The starting design is a 66-residue helical minibinder modelled against thymidylate synthase from the Asgard group. Its third helix makes most of the contacts, flanked by the N-terminal loop and the fourth helix.

Target sequence: MPTYLRAKTPLDGWTRIVRKIMETGMIRVDERYSETRWHENVIIHIIDPYTDRVSDKYPFSEQVLRDKYATQLLNPDRMDFDYTYGERLNNWGEEGINQIEFVISKLKESPHSRRVVATTWDPRKDIIVDEVPCLNHFVFMVCEGKLDISVMIRSNDMYGAWPANVYALGELLTYISEKTGIEPGTITTHSVNAHIYKHDYEKATEI

Starting binder: NDISASELTEDELRAVLKELYDEYKAEGSKSVSAMTFDQFYEMYFINSDMLGGSPKKVAKFIAKDD

This is the structural model for those sequences.
């Protein structure tokens, strides 16, 4: 059942989707992970992504997310991992393709372009391995003079990961906004499989 | 052992992560010492989709003090 939430802030969106999944989510047993409660095709449109970004009910403080997570979409160093989002977005392959630099250049040149996209999905690698990126496709567009981002996420832990995803997306959007001079706008996430793991059920009911 | 998470059951993954947590805490990691195991477990799941690697590699990243 598709779900659309128009959320004022990340906190508003998180609270409402976590409650909805816990109240009405379908139950699925994942063969590799614990049981989940889930909804398909959850779209959360965040009007103000920079106010009330992290709930005091979330397991980590805003400072932890800022220190450990926020810059990872911009970090081109793959380190010793098989992939990172930062590497896929800023330093793809042997050519070192910088999709974020393309996004910045395209917005400066043609701010109303419908072709401002980036992807983490590598069709040569990701169809033959199990560990593949969840944040897959990023589309940037200028709406009413502000820079919006829409992100398709194939699989999302809505309790544990979505707040960190949105925090990192907010920092990415700030970076691009600073480089282009276009004010930051909204964040929209499309989580195709939006789930909560059983090990989080108790905490999820207490938010 | 550098075993992929895809080769582990939930109980096995939790056991591997608990061992790594205890080791990094005993080694004096400030990042890990500031977390309960439940928080470390959550941090693993947050990072495992962003960083394509084994539980050992992801846990090492979480434990890194800078």
């Amino acid at each position: 059942m598709p779900t659309y939430l128009r959320a004022k802030t990340p906190l508003d969106g998180w609270t409402r989707i976590v409650r909805k999944i816990m109240e009405t989510g379908m139950i699925r047993v994942d063969e590799r992970y614990s049981e989940t409660r889930w909804h398909e095709n959850v779209i959360i449109h965040i009007i103000d992504p920079y106010t009330d970004r992290v709930s005091d009910k979330y397991p980590f403080s805003e400072q932890v997310l800022r220190d450990k997570y926020a810059t990872q979409l911009l970090n081109p160093d793959r380190m010793d991992f098989d992939y990172t989002y930062g590497e896929r977005l800023n330093n793809w392959g042997e050519e070192g393709i910088n999709q974020i630099e393309f996004v910045i250049s395209k917005l400066k040149e043609s701010p109303h372009s419908r072709r401002v996209v980036a992807t983490t999905w590598d069709p040569r690698k990701d169809i033959i391995v199990d560990e593949v990126p969840c944040l897959n496709h990023f589309v940037f567009m200028v709406c009413e003079g502000k820079l919006d981002i829409s992100v398709m996420i194939r699989s999302n832990d809505m309790y544990g990961a979505w707040p960190a995803n949105v925090y990192a997306l907010g920092e990415l959007l700030t970076y691009i906004s600073e480089k282009t001079g276009i004010e930051p706008g909204t964040i929209t996430t499309h989580s195709v499989n939006a789930h909560i793991y059983k090990h989080d059920y108790e905490k999820a009911t207490e938010i | 052992n550098d075993i992929s998470a895809s080769e582990l059951t939930e109980d096995e993954l939790r056991a591997v992560l608990k061992e790594l947590y205890d080791e990094y805490k005993a080694e004096g990691s400030k990042s890990v010492s500031a977390m309960t195991f439940d928080q470390f477990y959550e941090m693993y799941f947050i990072n495992s989709d962003m960083l394509g690697g084994s539980p050992k590699k992801v846990a090492k990243f979480i434990a890194k003090d800078d």

All structures and binding effects described here come from a prediction model, not from laboratory measurement.

The third helix lies against the target's Phe60, Tyr69 and Tyr85. The following loop meets target residues Phe81 to Thr84, while the N-terminal loop passes the target's acidic Asp130 and Glu131. Each round edits the baseline, meaning the best binder so far.

## Round 1

Problem: Binder Gly52 forms backbone hydrogen bonds with target Asp82 and Tyr83. What does Gly52 to Ser do?

Solution: Predicted binding is essentially unchanged, and the baseline stays. Serine keeps both bonds and adds packing against target Tyr83, so there appears to be room for a side chain.

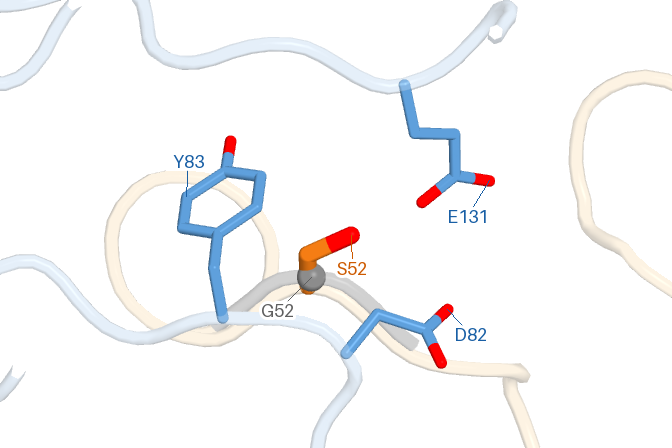
Gly52 to Ser beside target Asp82, Tyr83 and Glu131, with the old side chain gray, the new one orange and target residues blue. In every panel, a dashed line is a polar contact in that particular model; the discussion ignores those that don't recur across predictions.

## Round 2

Problem: Binder Ala5 grazes target Glu131. Binder Glu42 touches target Phe60 and pairs with Lys203, but lies near the like-charged Asp157 and Asp200. What follows from Ala5 to Gly with Glu42 to Gln?

Solution: The variant scores about level with the baseline and is set aside. Gly5 remains peripheral, and Gln42 rests on target Pro59 and Phe60. Relief from repulsion may be offset by the lost salt bridge.

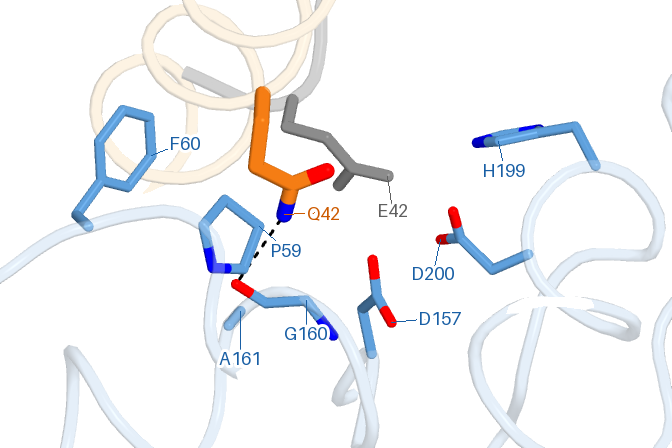
Glu42 to Gln near target Pro59, Phe60, Asp157 and Asp200.

## Round 3

Problem: Binder Ser4 hardly reaches target Glu131. How does Ser4 to Arg fare?

Solution: This edit is predicted to improve binding and enters the baseline. Arginine forms salt bridges with target Asp82 and Glu131. Its length and positive charge probably let it engage acids that serine cannot.

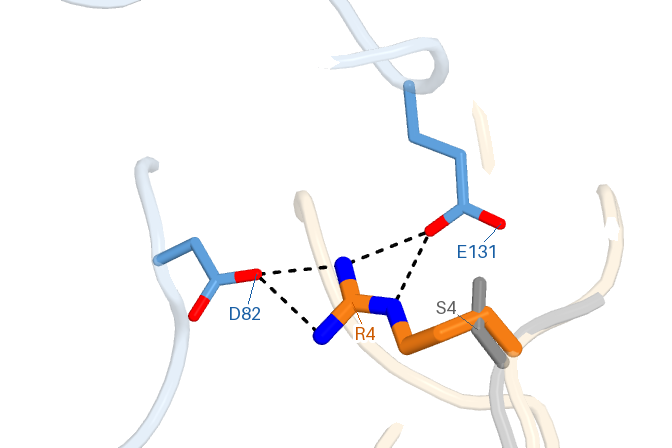
Ser4 to Arg with target Asp82 and Glu131.

## Round 4

Problem: Binder Asp38 has no consistent partner, and Tyr41 leans on target His199. What about Asp38 to Ser with Tyr41 to Phe?

Solution: Predicted binding is about the same, so neither is kept. Ser38 hydrogen-bonds to target Lys203, and Phe41 preserves the His199 contact, suggesting that the tyrosine hydroxyl is dispensable.

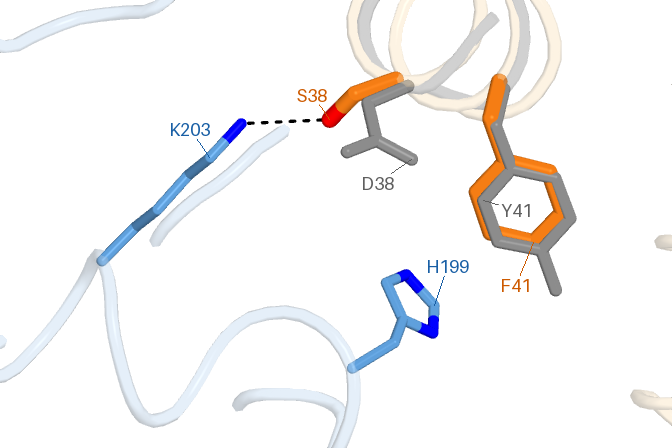
Tyr41 to Phe and Asp38 to Ser with target His199 and Lys203.

## Round 5

Problem: Binder Phe45 lies against target Tyr197 and His199, while Gly52 bonds to the target backbone at Asp82 and Tyr83. What comes of Phe45 to Arg with Gly52 to Ser?

Solution: The result is a better predicted binder, and both edits carry forward. Arg45 retains contact with target Tyr197, and Ser52 again packs against Tyr83. Serine alone made little difference on an earlier baseline, which points tentatively to arginine, perhaps because target Asp157 and Asp200 make this region acidic.

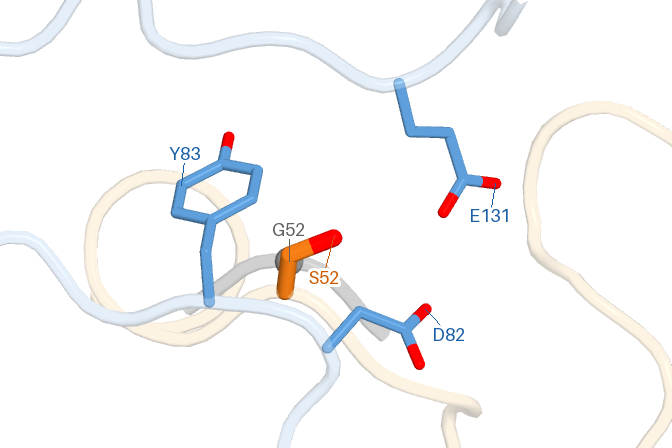
Gly52 to Ser with target Asp82, Tyr83 and Glu131.

## Round 6

Problem: Binder Met43 touches target Phe60 and Lys68. Does Met43 to Phe matter?

Solution: Predicted binding barely moves, and methionine stays. The ring also reaches target Val64, but neighbouring binder residues lose contacts, possibly cancelling the gain.

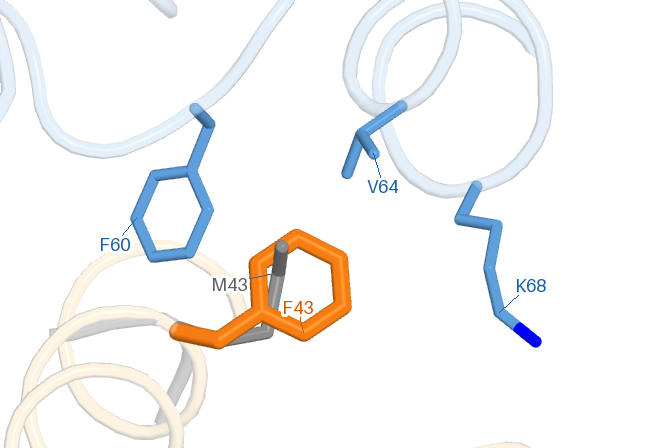
Met43 to Phe among target Phe60, Val64 and Lys68.

## Round 7

Problem: Binder Arg4 bridges target Asp82 and Glu131, and Ser31 hydrogen-bonds to target Lys68. What happens with Arg4 to Lys and Ser31 to Thr?

Solution: Predicted binding is reduced, and the baseline holds. Lys4 makes neither salt bridge, and Thr31 loses the hydrogen bond. Either loss could be responsible, though positive charge alone seems unable to reproduce arginine's contacts.

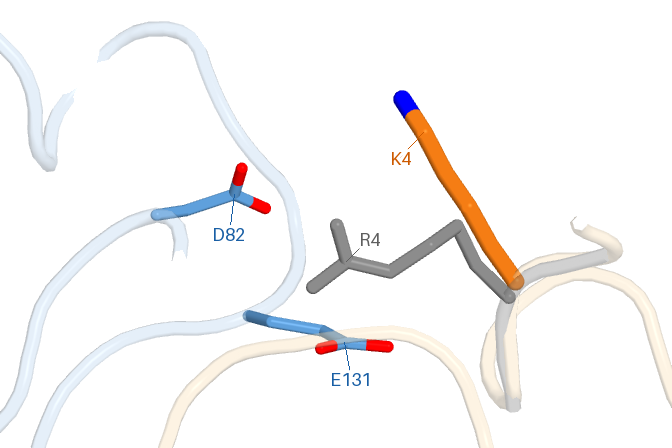
Arg4 to Lys with target Asp82 and Glu131.

## Round 8

Problem: Binder Ile46 sits among target Phe60, Tyr69, Ala161 and Ala164, while Val58 skims target Phe81. How do Ile46 to Met and Val58 to Ile compare?

Solution: The pair scores below the baseline and is dropped. Met46 trades target Ala161 for Leu65, and Ile58 meets target Phe81. Binder Asn47 and Asp49 lose hydrogen bonds, so the altered packing may unsettle the third helix.

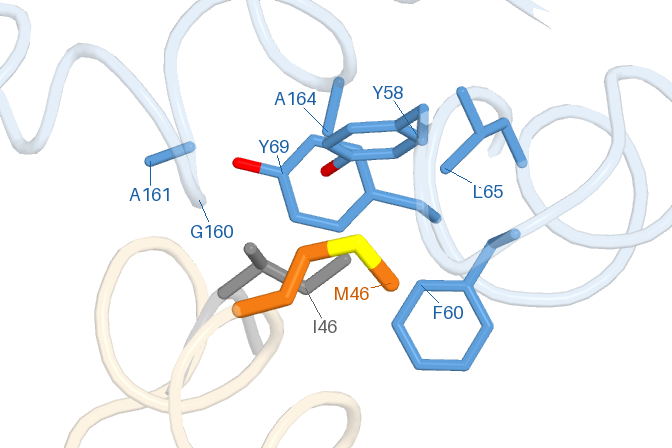
Ile46 to Met among target Phe60, Leu65, Tyr69, Ala161 and Ala164.

## Round 9

Problem: Binder Asp49 hydrogen-bonds to target Tyr85 and Cys134, and Leu51 rests on target Phe81 and Thr84. What is the effect of Asp49 to Thr with Leu51 to Tyr?

Solution: Predicted binding is far weaker, and neither edit stays. Thr49 loses those hydrogen bonds, while Tyr51 extends to target Gln72 and Met79. Several binder hydrogen bonds to target Lys68 also vanish. Lost polar contacts, added bulk or both could explain the fall.

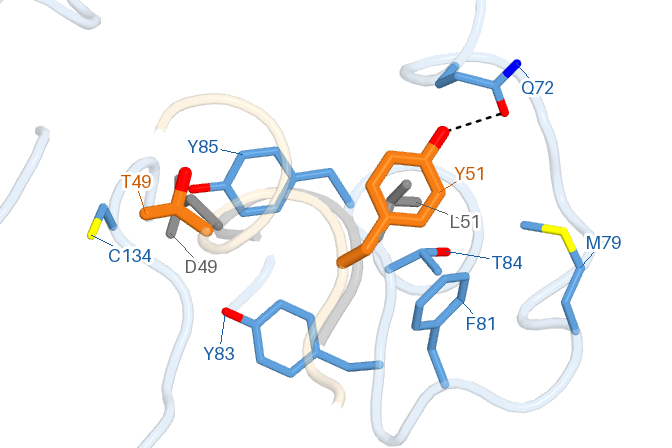
Leu51 to Tyr and Asp49 to Thr near target Gln72, Met79, Phe81, Tyr85 and Cys134.

## Round 10

Problem: Binder Arg4 pairs with target Asp82 and Glu131, and Leu51 contacts target Phe81 and Thr84. What do Arg4 to Ser and Leu51 to Ile do together?

Solution: They make a much poorer predicted binder, leaving the baseline in place. Ser4 loses the salt bridges, and binder Ser6 lets go of target Glu131, which probably contributes. Ile51 keeps leucine's partners.

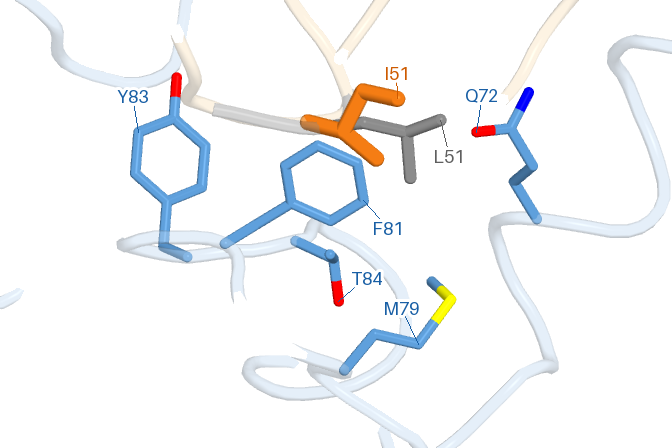
Leu51 to Ile near target Phe81 and Thr84.

## Round 11

Problem: With binder Arg4 again bridging target Asp82 and Glu131, what does Arg4 to Ser do alone?

Solution: It is predicted to impair binding, so arginine stays. The missing salt bridges are the likely cause. The drop is smaller than in round 10, implying that Ile51 carries its own cost, although its contacts do not show why.

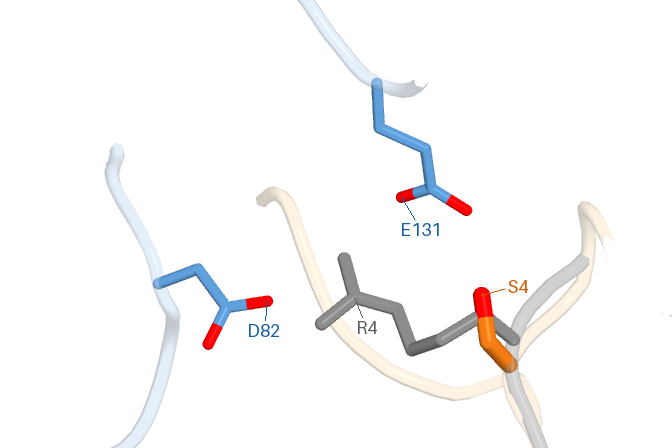
Arg4 to Ser with target Asp82 and Glu131.

## Round 12

Problem: Binder Gln39 bonds to the backbone of target Pro59 and touches Phe60, while Ser52 holds target Asp82 and Tyr83. What about Gln39 to Ile with Ser52 to Lys?

Solution: Predicted binding is effectively unchanged, as is the baseline. Ile39 largely loses contact, whereas Lys52 keeps the backbone bonds and reaches target Glu131. Position 52 may be tolerant because those bonds need no particular side chain.

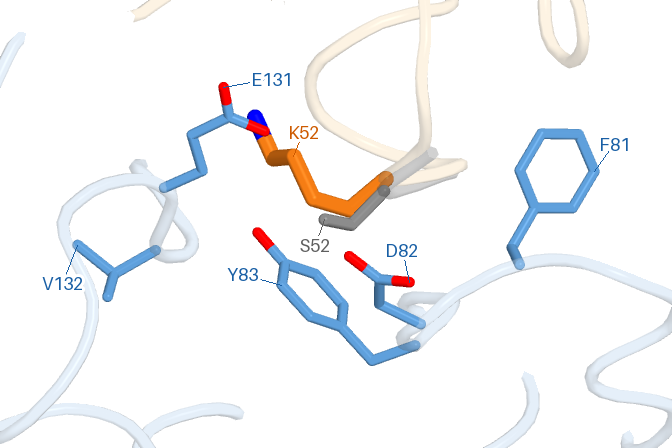
Ser52 to Lys near target Asp82, Tyr83 and Glu131.

## Round 13

Problem: Binder Met43 lies on target Phe60 and Lys68, and Leu51 on target Phe81 and Thr84. How do Met43 to Glu and Leu51 to Phe fare?

Solution: The variant scores far below the baseline and is discarded. Glu43 gains a salt bridge with target Lys68 and a hydrogen bond to Tyr69, and Phe51 adds target Gln72 and Met79. However, binder Ser31 and Gln39 lose their hydrogen bonds. Placing charge against a hydrophobic surface, or a ring at position 51, may cost more than the new contacts return.

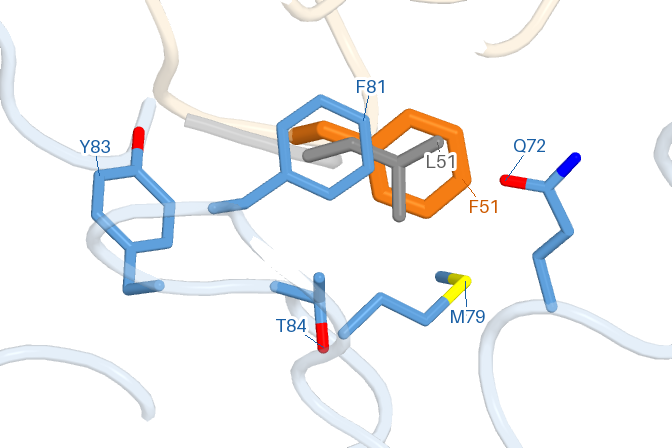
Leu51 to Phe among target Gln72, Met79, Phe81 and Thr84.

## Round 14

Problem: Binder Glu42 contacts target Phe60 and His199, close to Asp157 and Asp200. Binder Met50 nestles among target Tyr69, Gln72, Leu73 and Tyr85. What follows from Glu42 to Leu with Met50 to Gln?

Solution: Predicted binding is stronger, and both edits join the baseline. Leu42 covers target Tyr58, Pro59, Phe60 and Gly160 without charge repulsion. Gln50 keeps most of methionine's contacts and hydrogen-bonds to the backbone of target Tyr69. Either change could supply the gain.

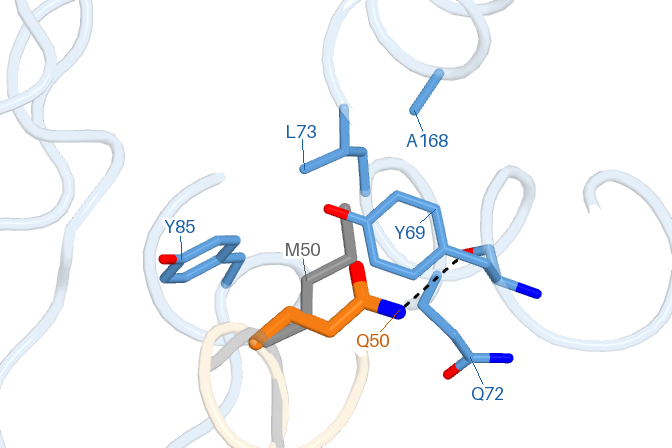
Met50 to Gln among target Tyr69, Gln72, Leu73 and Tyr85.

## Round 15

Problem: Binder Leu42 touches target Tyr58, Pro59, Phe60 and Gly160, and Leu51 touches target Phe81 and Thr84. What happens with Leu42 to Phe and Leu51 to Phe?

Solution: Predicted binding is reduced, so both leucines stay. Phe42 adds target Tyr159, and Phe51 adds target Gln72 and Met79, but the binder's N-terminal loop loses contacts with target Glu131. Position 51 is a plausible cause, since every variant altering it scores lower, though none tests it alone.

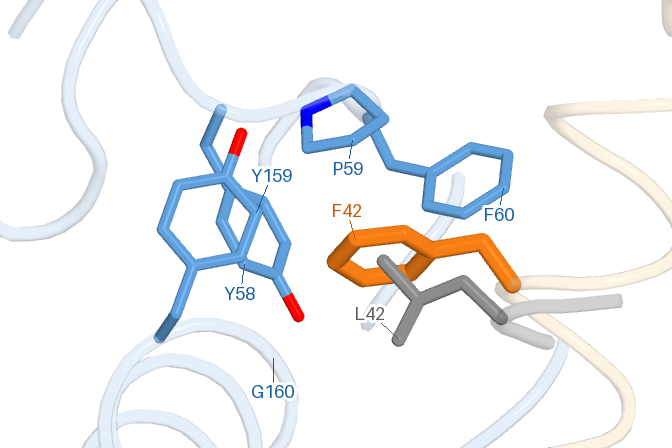
Leu42 to Phe among target Tyr58, Pro59, Phe60, Tyr159 and Gly160.

## Round 16

Problem: Binder Lys57 bonds to the backbone of target Asp80 and lies along Phe81. Does Lys57 to Glu matter?

Solution: The edit scores roughly even with the baseline and is not adopted. Glu57 only brushes those residues, suggesting that lysine's contacts contribute little.

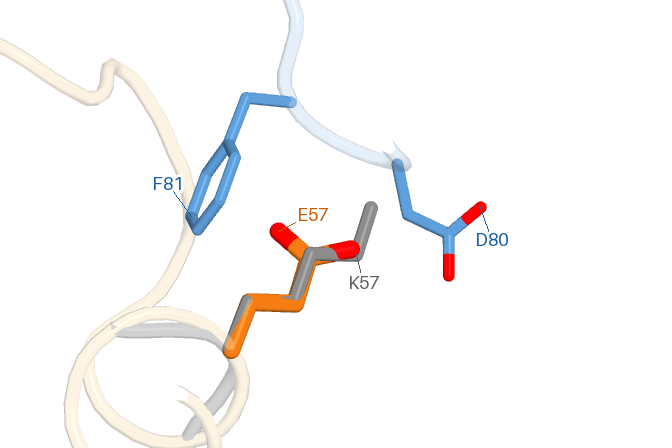
Lys57 to Glu beside target Asp80 and Phe81.

## What the predictions favor

The best design overall comes from round 14: NDIRASELTEDELRAVLKELYDEYKAEGSKSVSAMTFDQFYLMYRINSDQLSGSPKKVAKFIAKDD

It carries Ser4 to Arg, Glu42 to Leu, Phe45 to Arg, Met50 to Gln and Gly52 to Ser. It is a far better predicted binder than the start, with a confidently modelled interface.

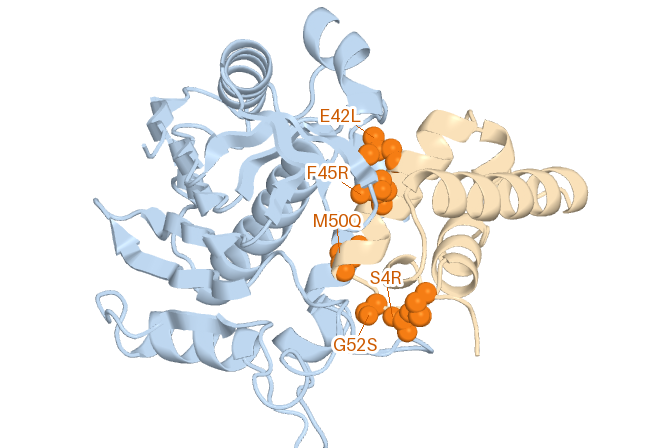
The final complex, with the target pale blue, the binder pale orange and side chains that differ from the start as orange spheres.

The predictions most clearly favor arginine at binder position 4, spanning target Asp82 and Glu131. Along the third helix, they favor hydrophobic Leu42, Met43 and Ile46 against the target surface around Phe60 and Tyr69, with binder Arg45 at target Tyr197 and binder Gln50 bonding to the target backbone. The support for Leu42, Arg45 and Gln50 comes from paired edits. In the following loop, leucine is preferred at position 51 against target Phe81 and Thr84, while position 52 supplies backbone hydrogen bonds with varied side chains.

The predictions argue against giving up Arg4 or replacing Leu51 with an aromatic or beta-branched residue. Binder Thr31, Glu43, Met46, Thr49 and Ile58 also warrant caution, though each appears only in a pair. Extra contacts are no guarantee of stronger predicted binding, especially when existing hydrogen bonds are lost elsewhere.